Mutating an antibody Fv against an MgtE intracellular domain protein

The target was the magnesium transporter MgtE intracellular domain-containing protein from Oscillospiraceae: MDENTKRMMEQLKADPAALRQLMQSRDGQALMQALTRPDNGAGLQRAMQSAMHGDMNVMAELVGRVAQSPEGAALMERVSQRLQK

The starting heavy and light chains, each numbered sequentially: VH: DVQLQESGPSLVKPSQTLSLTCSVTGDSISSGEWSWIRKFPGNRLEYMGFVLDKDDTYYNPSLKSRISITRDTSKNQYYLDLNSVTTEDTATYYCANELLDYWGQGTLVTVSA VL: DIVLTQSPATLSVTPGNSVSLSCRASQSVGFYLHWYQQKSHESPRLLIKYADQLVSGIPSRFSGSGSGTDFTLSINSVETEDFGMYFCQQSLLYPWTFGGGTKLEIK

The predicted pose of the binder on its target:
Amino acid sequence: MDENTKRMMEQLKADPAALRQLMQSRDGQALMQALTRPDNGAGLQRAMQSAMHGDMNVMAELVGRVAQSPEGAALMERVSQRLQK
Amino acid sequence: DVQLQESGPSLVKPSQTLSLTCSVTGDSISSGEWSWIRKFPGNRLEYMGFVLDKDDTYYNPSLKSRISITRDTSKNQYYLDLNSVTTEDTATYYCANELLDYWGQGTLVTVSA
Amino acid sequence: DIVLTQSPATLSVTPGNSVSLSCRASQSVGFYLHWYQQKSHESPRLLIKYADQLVSGIPSRFSGSGSGTDFTLSINSVETEDFGMYFCQQSLLYPWTFGGGTKLEIK
Repeated sequence: MDENTKRMMEQLKADPAALRQLMQSRDGQALMQALTRPDNGAGLQRAMQSAMHGDMNVMAELVGRVAQSPEGAALMERVSQRLQK
Repeated sequence: DVQLQESGPSLVKPSQTLSLTCSVTGDSISSGEWSWIRKFPGNRLEYMGFVLDKDDTYYNPSLKSRISITRDTSKNQYYLDLNSVTTEDTATYYCANELLDYWGQGTLVTVSA
Repeated sequence: DIVLTQSPATLSVTPGNSVSLSCRASQSVGFYLHWYQQKSHESPRLLIKYADQLVSGIPSRFSGSGSGTDFTLSINSVETEDFGMYFCQQSLLYPWTFGGGTKLEIK
């Protein structure tokens, strides 16, 4: 799994305000669309359920797959830059 | 029900600052991205930028030395300032929410000597 | 900047007939393409988001399709209330950009 993706997820887990702000942003909404579109949200729902039980690996894998397309990589780069202070 | 409404002068002289206010009701501007868009004569639309808070903004590079977008959450308003206007800034100005699914009515601003 | 080219510039149609409006992007925008309607003296109204998702409250005669660089807005059985301007807009790369528009008018 990509080290940058893992670092980003740990950062968001530790900072609920940053997560809320991201999810209210255009980039956060674009990411949600990329995560839900392939299977109408089924994979994201499973990843969220696993995260509720402390397993973040499913979510990290799902987000990592988004970054494999050119469009997803550009989006993840903007999200990463938004999280840097 | 979210409503946005632009207000400000309809006529501005060249070299002055165009200043507009967007008043928002039915939602709080303390969250989300709040945008300004303009439509030139001839139906060309230009995305101008957004504000999240005082230090988190985005500005179209075509405008970035002239544009400022700010907000006042206590009044539930956000603002557009466009410096050093020319007649080419004549347009209808709209405010809109982050996903551009709620728009104000638009306000025509004419820049003329 | 990503350039969105809409065609045709003007489309004349008799109510009851169906039409398709084209939007082409200068580079791929994935599915991050949206469609707006703007009637005279009104603000834009979002019709389709993310290429093919019909917005709640929009009549089902509107539909969107496409991905990457080629997108289509379809209107089945055009009604007189549908005439006006139609714009596409991309949200993949900043600055967000709009197409030049298609004017839909009654023949």

All structures, and every verdict on whether a mutation helped, hurt or preserved binding, were computed rather than measured.

1. In simulations, a variant with leucine in place of heavy Gly32, glutamate in place of heavy Phe50, tyrosine in place of light Leu92 and tryptophan in place of light Tyr94 was predicted to bind less favorably than the starting design. Originally these residues had grazed target Gln24 and packed against Arg26, Glu71 and Arg78, respectively. The variant could not be placed reliably, leaving the cause open.

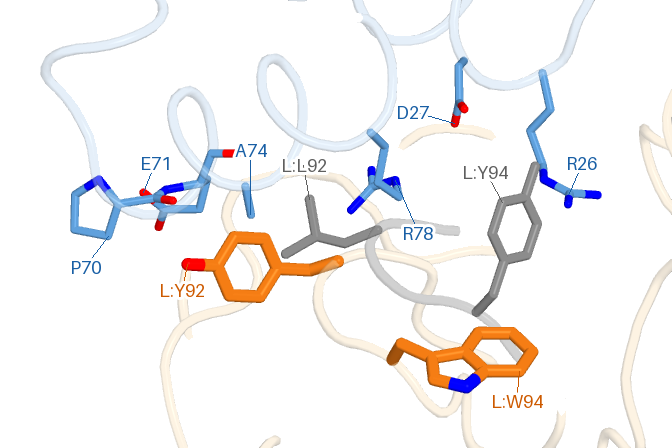
Tyrosine in place of light Leu92 and tryptophan in place of light Tyr94 near target Glu71 and Arg78, with old side chains gray, new ones orange and target residues blue. In every panel, a dashed line is a polar contact in that particular model; some don't hold up in repeat predictions, and the text doesn't count them.

2. With serine in place of heavy Gly32 and arginine in place of light Trp96, predicted binding was weaker. Trp96, in CDR-L3, had rested against target Arg26. No dependable model emerged, but facing positive charges may have repelled each other.

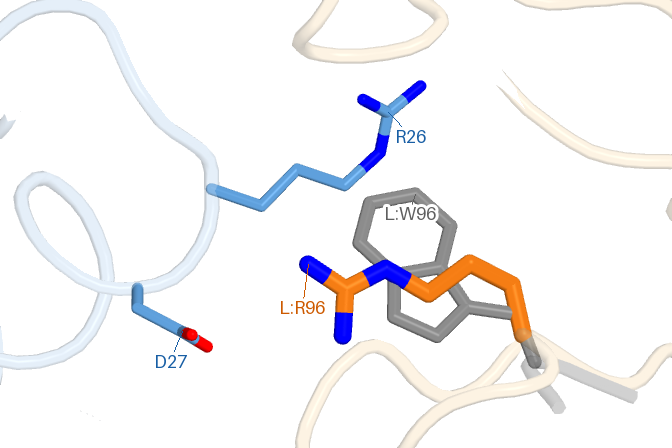
Arginine in place of light Trp96, overlaid on the earlier pose beside target Arg26 and Asp27.

3. Serine in place of light Tyr32, paired with tryptophan in place of light Tyr50, improved predicted binding and gave a new working design. Ser32 relinquished tyrosine's packing and hydrogen bond with target Ala30. Trp50, in CDR-L2, kept the contacts with target Gln33 and Arg37, spread across Arg26, Gln29 and Ala30, and hydrogen-bonded to Gln29. The smaller residue plausibly made room for the larger ring. Heavy Glu98 also took over packing on target Ser25 from heavy Glu33 and formed a salt bridge with target Arg82.

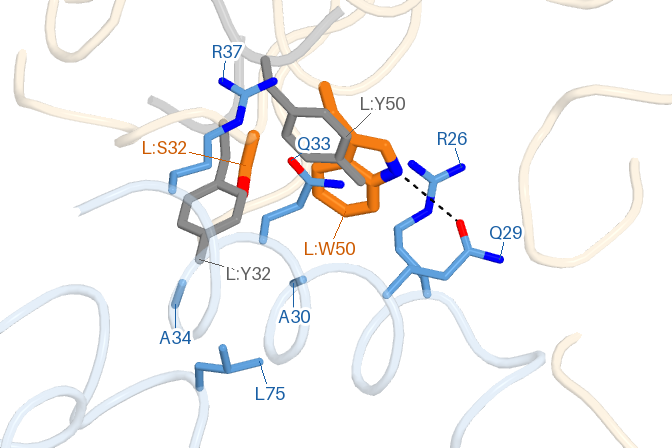
Tryptophan in place of light Tyr50 and serine in place of light Tyr32 near target Gln29, Ala30 and Gln33.

4. Next came threonine in place of heavy Ser31 and glutamine in place of light Phe31: predicted binding worsened. Neither heavy residue held a lasting contact. Gln31, in CDR-L1, still packed against target Arg37 and added a hydrogen bond, which perhaps could not compensate for losing an aromatic face beside the arginine.

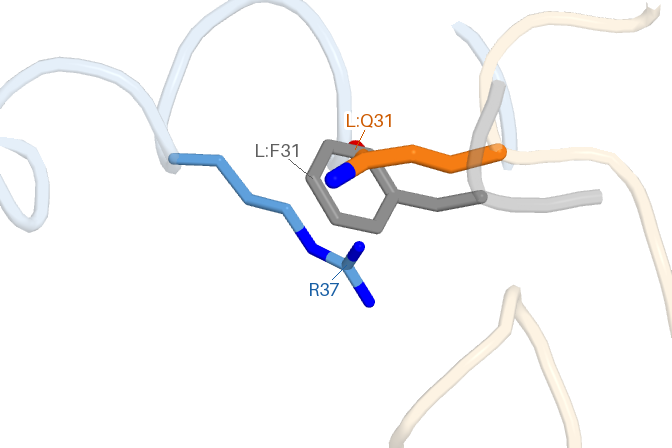
Glutamine in place of light Phe31 beside target Arg37.

5. Carrying serine in place of heavy Gly32 and phenylalanine in place of light Leu92, the modelled complex appeared far less stable than the working design. Gly32 had made no persistent contact, while Leu92, in CDR-L3, had packed against target Glu71 and hydrogen-bonded through its backbone to Arg78. The variant's position was uncertain; a crowding ring or lost glycine flexibility could have been responsible.

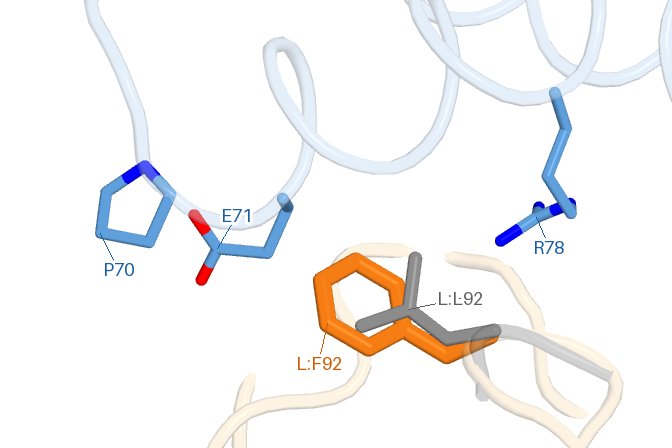
Phenylalanine in place of light Leu92, overlaid on the earlier pose near target Glu71 and Arg78.

6. In simulations, a variant with isoleucine in place of heavy Leu99, serine in place of light Trp50, tyrosine in place of light Ser91 and valine in place of light Leu92 was predicted to bind far less favorably. The first three residues had all touched target Arg26. No trustworthy arrangement was found, though serine could hardly have covered the helix as tryptophan had.

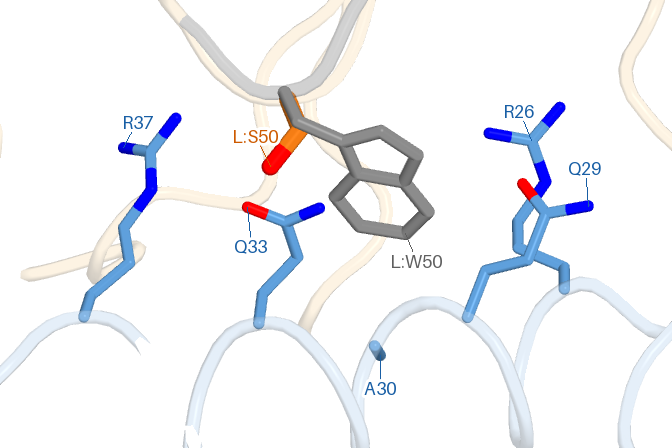
Serine in place of light Trp50, overlaid on the earlier pose near target Gln29, Ala30 and Gln33.

7. With tyrosine in place of light Phe31 and phenylalanine in place of light Leu93, predicted binding was stronger, and both were retained. Tyr31 preserved the packing against target Arg37. Phe93, in CDR-L3, settled against target Ala74, which leucine had only brushed, while light Trp50 lost touch with target Arg26. Either the added hydroxyl or the extra nonpolar contact might have helped.

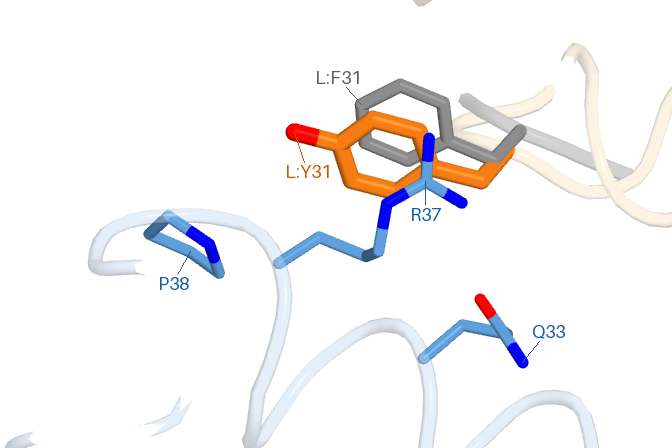
Tyrosine in place of light Phe31 near target Gln33, Arg37 and Pro38.

8. Proline in place of light Ser91, tested alone, improved predicted binding and joined the working design. Both residues packed against target Arg26. Light Phe93 now reached target Pro70, while light Ser28 stopped packing against Glu71. Proline restricts the backbone, so it may have held CDR-L3 in a suitable shape.

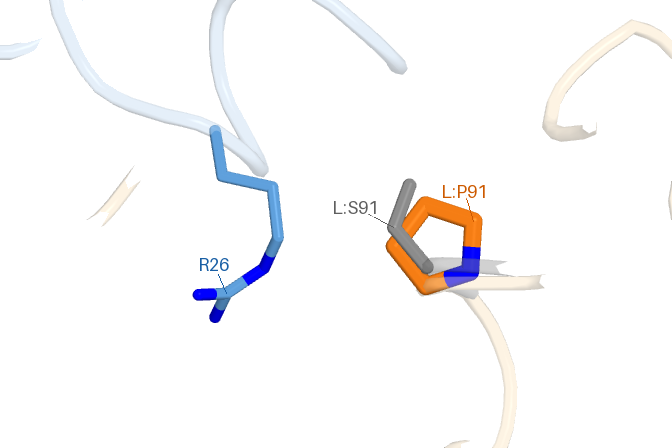
Proline in place of light Ser91 beside target Arg26.

9. The following step put phenylalanine in place of light Tyr31 and tyrosine in place of light Trp50: predicted binding worsened. Phe31 still lay against target Arg37. Tyr50 covered target Gln29, Ala30 and Gln33 but lacked tryptophan's hydrogen bond to Gln29, a possible contributor. Light Phe93 also lost its contact with target Pro70.

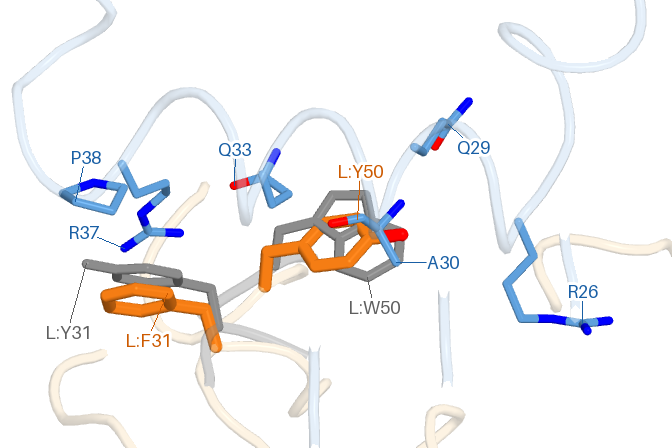
Tyrosine in place of light Trp50 and phenylalanine in place of light Tyr31 near target Gln29, Gln33 and Arg37.

10. Carrying valine in place of light Leu92 and aspartate in place of light Phe93, the modelled complex appeared less stable. The shorter valine kept its contacts with target Glu71 and Arg78 but missed Leu75. Asp93 abandoned the packing against target Pro70, Glu71 and Ala74, merely skimming Arg78. Light Trp96 gained contact with target Arg78, apparently too little compensation.

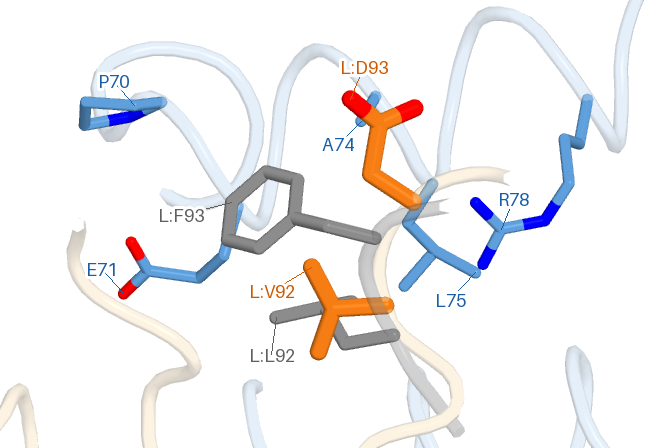
Valine in place of light Leu92 and aspartate in place of light Phe93 near target Glu71, Ala74 and Leu75.

11. In simulations, the variant with leucine in place of light Tyr31 was predicted to bind far less favorably than the working design. Tyrosine had packed against target Arg37, whereas the variant had no reliable placement. Because this mutation stood alone, it suggested that hydrophobic bulk could not substitute for a flat ring against the arginine.

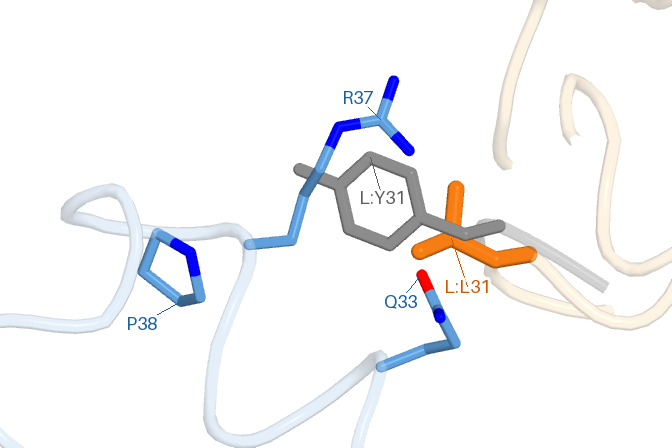
Leucine in place of light Tyr31 near target Gln33, Arg37 and Pro38.

12. With aspartate in place of heavy Glu33, arginine in place of light Ser28, leucine in place of light Phe93 and phenylalanine in place of light Trp96, predicted binding was stronger, and all were carried forward. Asp33, in CDR-H1, kept the salt bridges to target Arg26 and Arg82, and Phe96 still packed against Arg26. Arg28, in CDR-L1, turned a hydrogen bond with target Glu71 into a salt bridge. Leu93 made only glancing contact, and heavy Glu98 lost its bridge to target Arg82. The new charge pair may have outweighed these losses, but it was never tested alone.

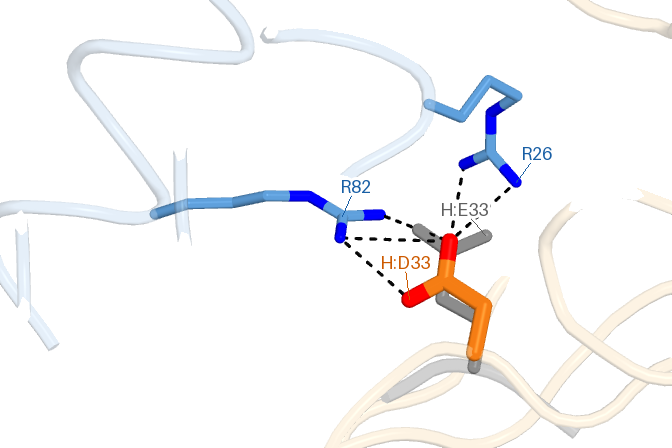
Aspartate in place of heavy Glu33 beside target Arg26 and Arg82.

13. Phenylalanine in place of light Tyr31, paired with arginine in place of light Phe96, severely impaired predicted binding. The original rings had lain against target Arg37 and Arg26, respectively. No dependable model resulted, but Phe31 had been accommodated earlier, so suspicion fell mainly on the positive charge near target Arg26, as in step 2.

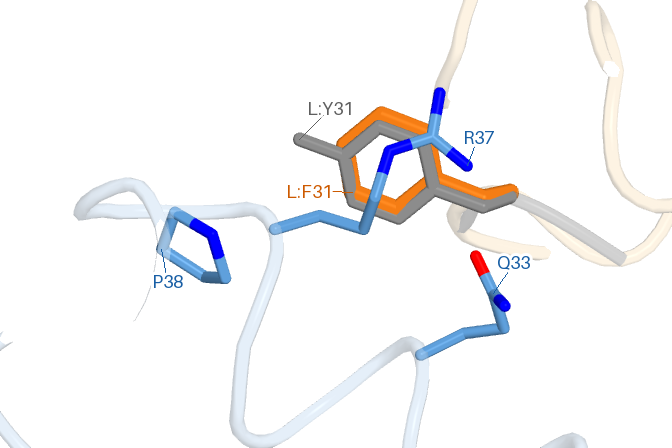
Phenylalanine in place of light Tyr31 near target Gln33, Arg37 and Pro38.

14. Next came phenylalanine in place of light Tyr31, aspartate in place of light Ser32, isoleucine in place of light Leu92 and aspartate in place of light Tyr94: predicted binding worsened. Phe31 stayed against target Arg37, and Asp32 only brushed Ala30 and Glu71. Ile92 kept its contacts with target Leu75 and Arg78 but lost Glu71. Asp94 gave up tyrosine's packing against target Arg78 without forming a salt bridge, so opposite charge alone seemed insufficient there.

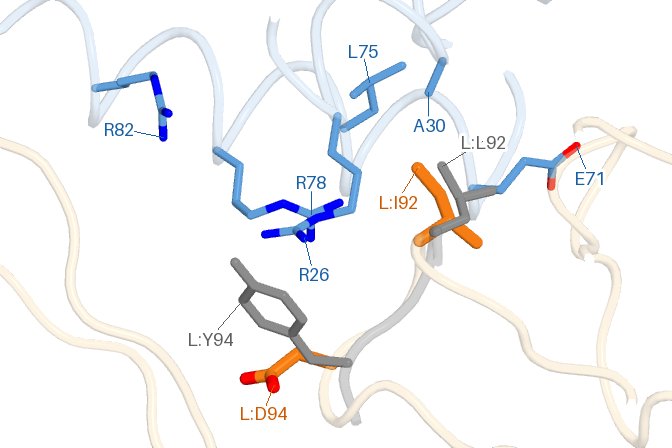
Isoleucine in place of light Leu92 and aspartate in place of light Tyr94 near target Glu71, Leu75 and Arg78.

15. Carrying serine in place of light Arg28, proline in place of light Tyr31, tyrosine in place of light Trp50 and serine in place of light Pro91, the modelled complex appeared far less stable. The replaced residues had engaged target Glu71, Arg37, the helix around Gln29, and Arg26, respectively. The variant could not be positioned with confidence, and no single cause could be assigned.

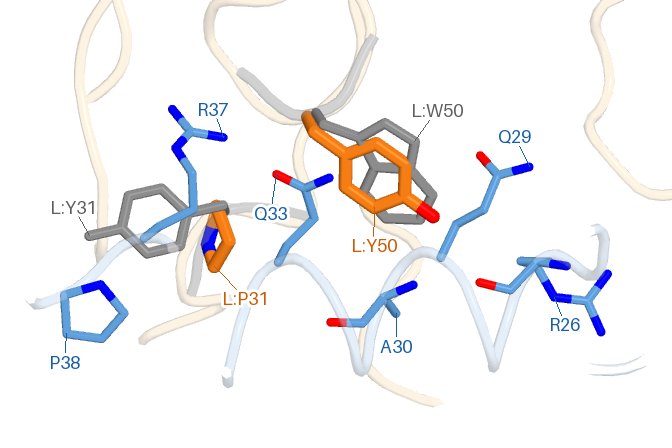
Tyrosine in place of light Trp50 and proline in place of light Tyr31, overlaid on the earlier pose near target Gln29, Gln33 and Arg37.

The best design overall came from step 12, with a confidently modelled interface and predicted binding far better than at the start: VH: DVQLQESGPSLVKPSQTLSLTCSVTGDSISSGDWSWIRKFPGNRLEYMGFVLDKDDTYYNPSLKSRISITRDTSKNQYYLDLNSVTTEDTATYYCANELLDYWGQGTLVTVSA VL: DIVLTQSPATLSVTPGNSVSLSCRASQRVGYSLHWYQQKSHESPRLLIKWADQLVSGIPSRFSGSGSGTDFTLSINSVETEDFGMYFCQQPLLYPFTFGGGTKLEIK

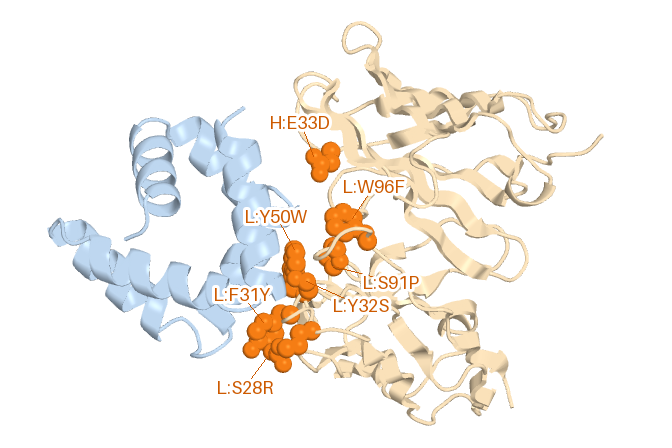
The whole final complex, with the target pale blue, the antibody pale orange and side chains differing from the start as orange spheres.

The predictions favored surrounding the target's arginines with acids and rings. Target Arg26 was central, paired with heavy Asp33, which also bridged Arg82, and enclosed by heavy Glu98 and Leu99 and light Pro91 and Phe96. Target Arg37 suited light Tyr31 and Asp52, while Arg78 suited light Tyr94. Along target Gln29, Ala30 and Gln33, the preferred arrangement was a broad, hydrogen-bonding tryptophan at light 50 with a small residue at light 32. Near target Glu71 and Leu75, it was arginine at light 28 and leucine at light 92.

The predictions argued most directly for proline at light 91 and against leucine at light 31, the mutations tested alone. Evidence from combinations also discouraged nonaromatic residues at light 31, positive charge at light 96, aspartate at light 93 or 94, and replacing light Leu92 or heavy Gly32.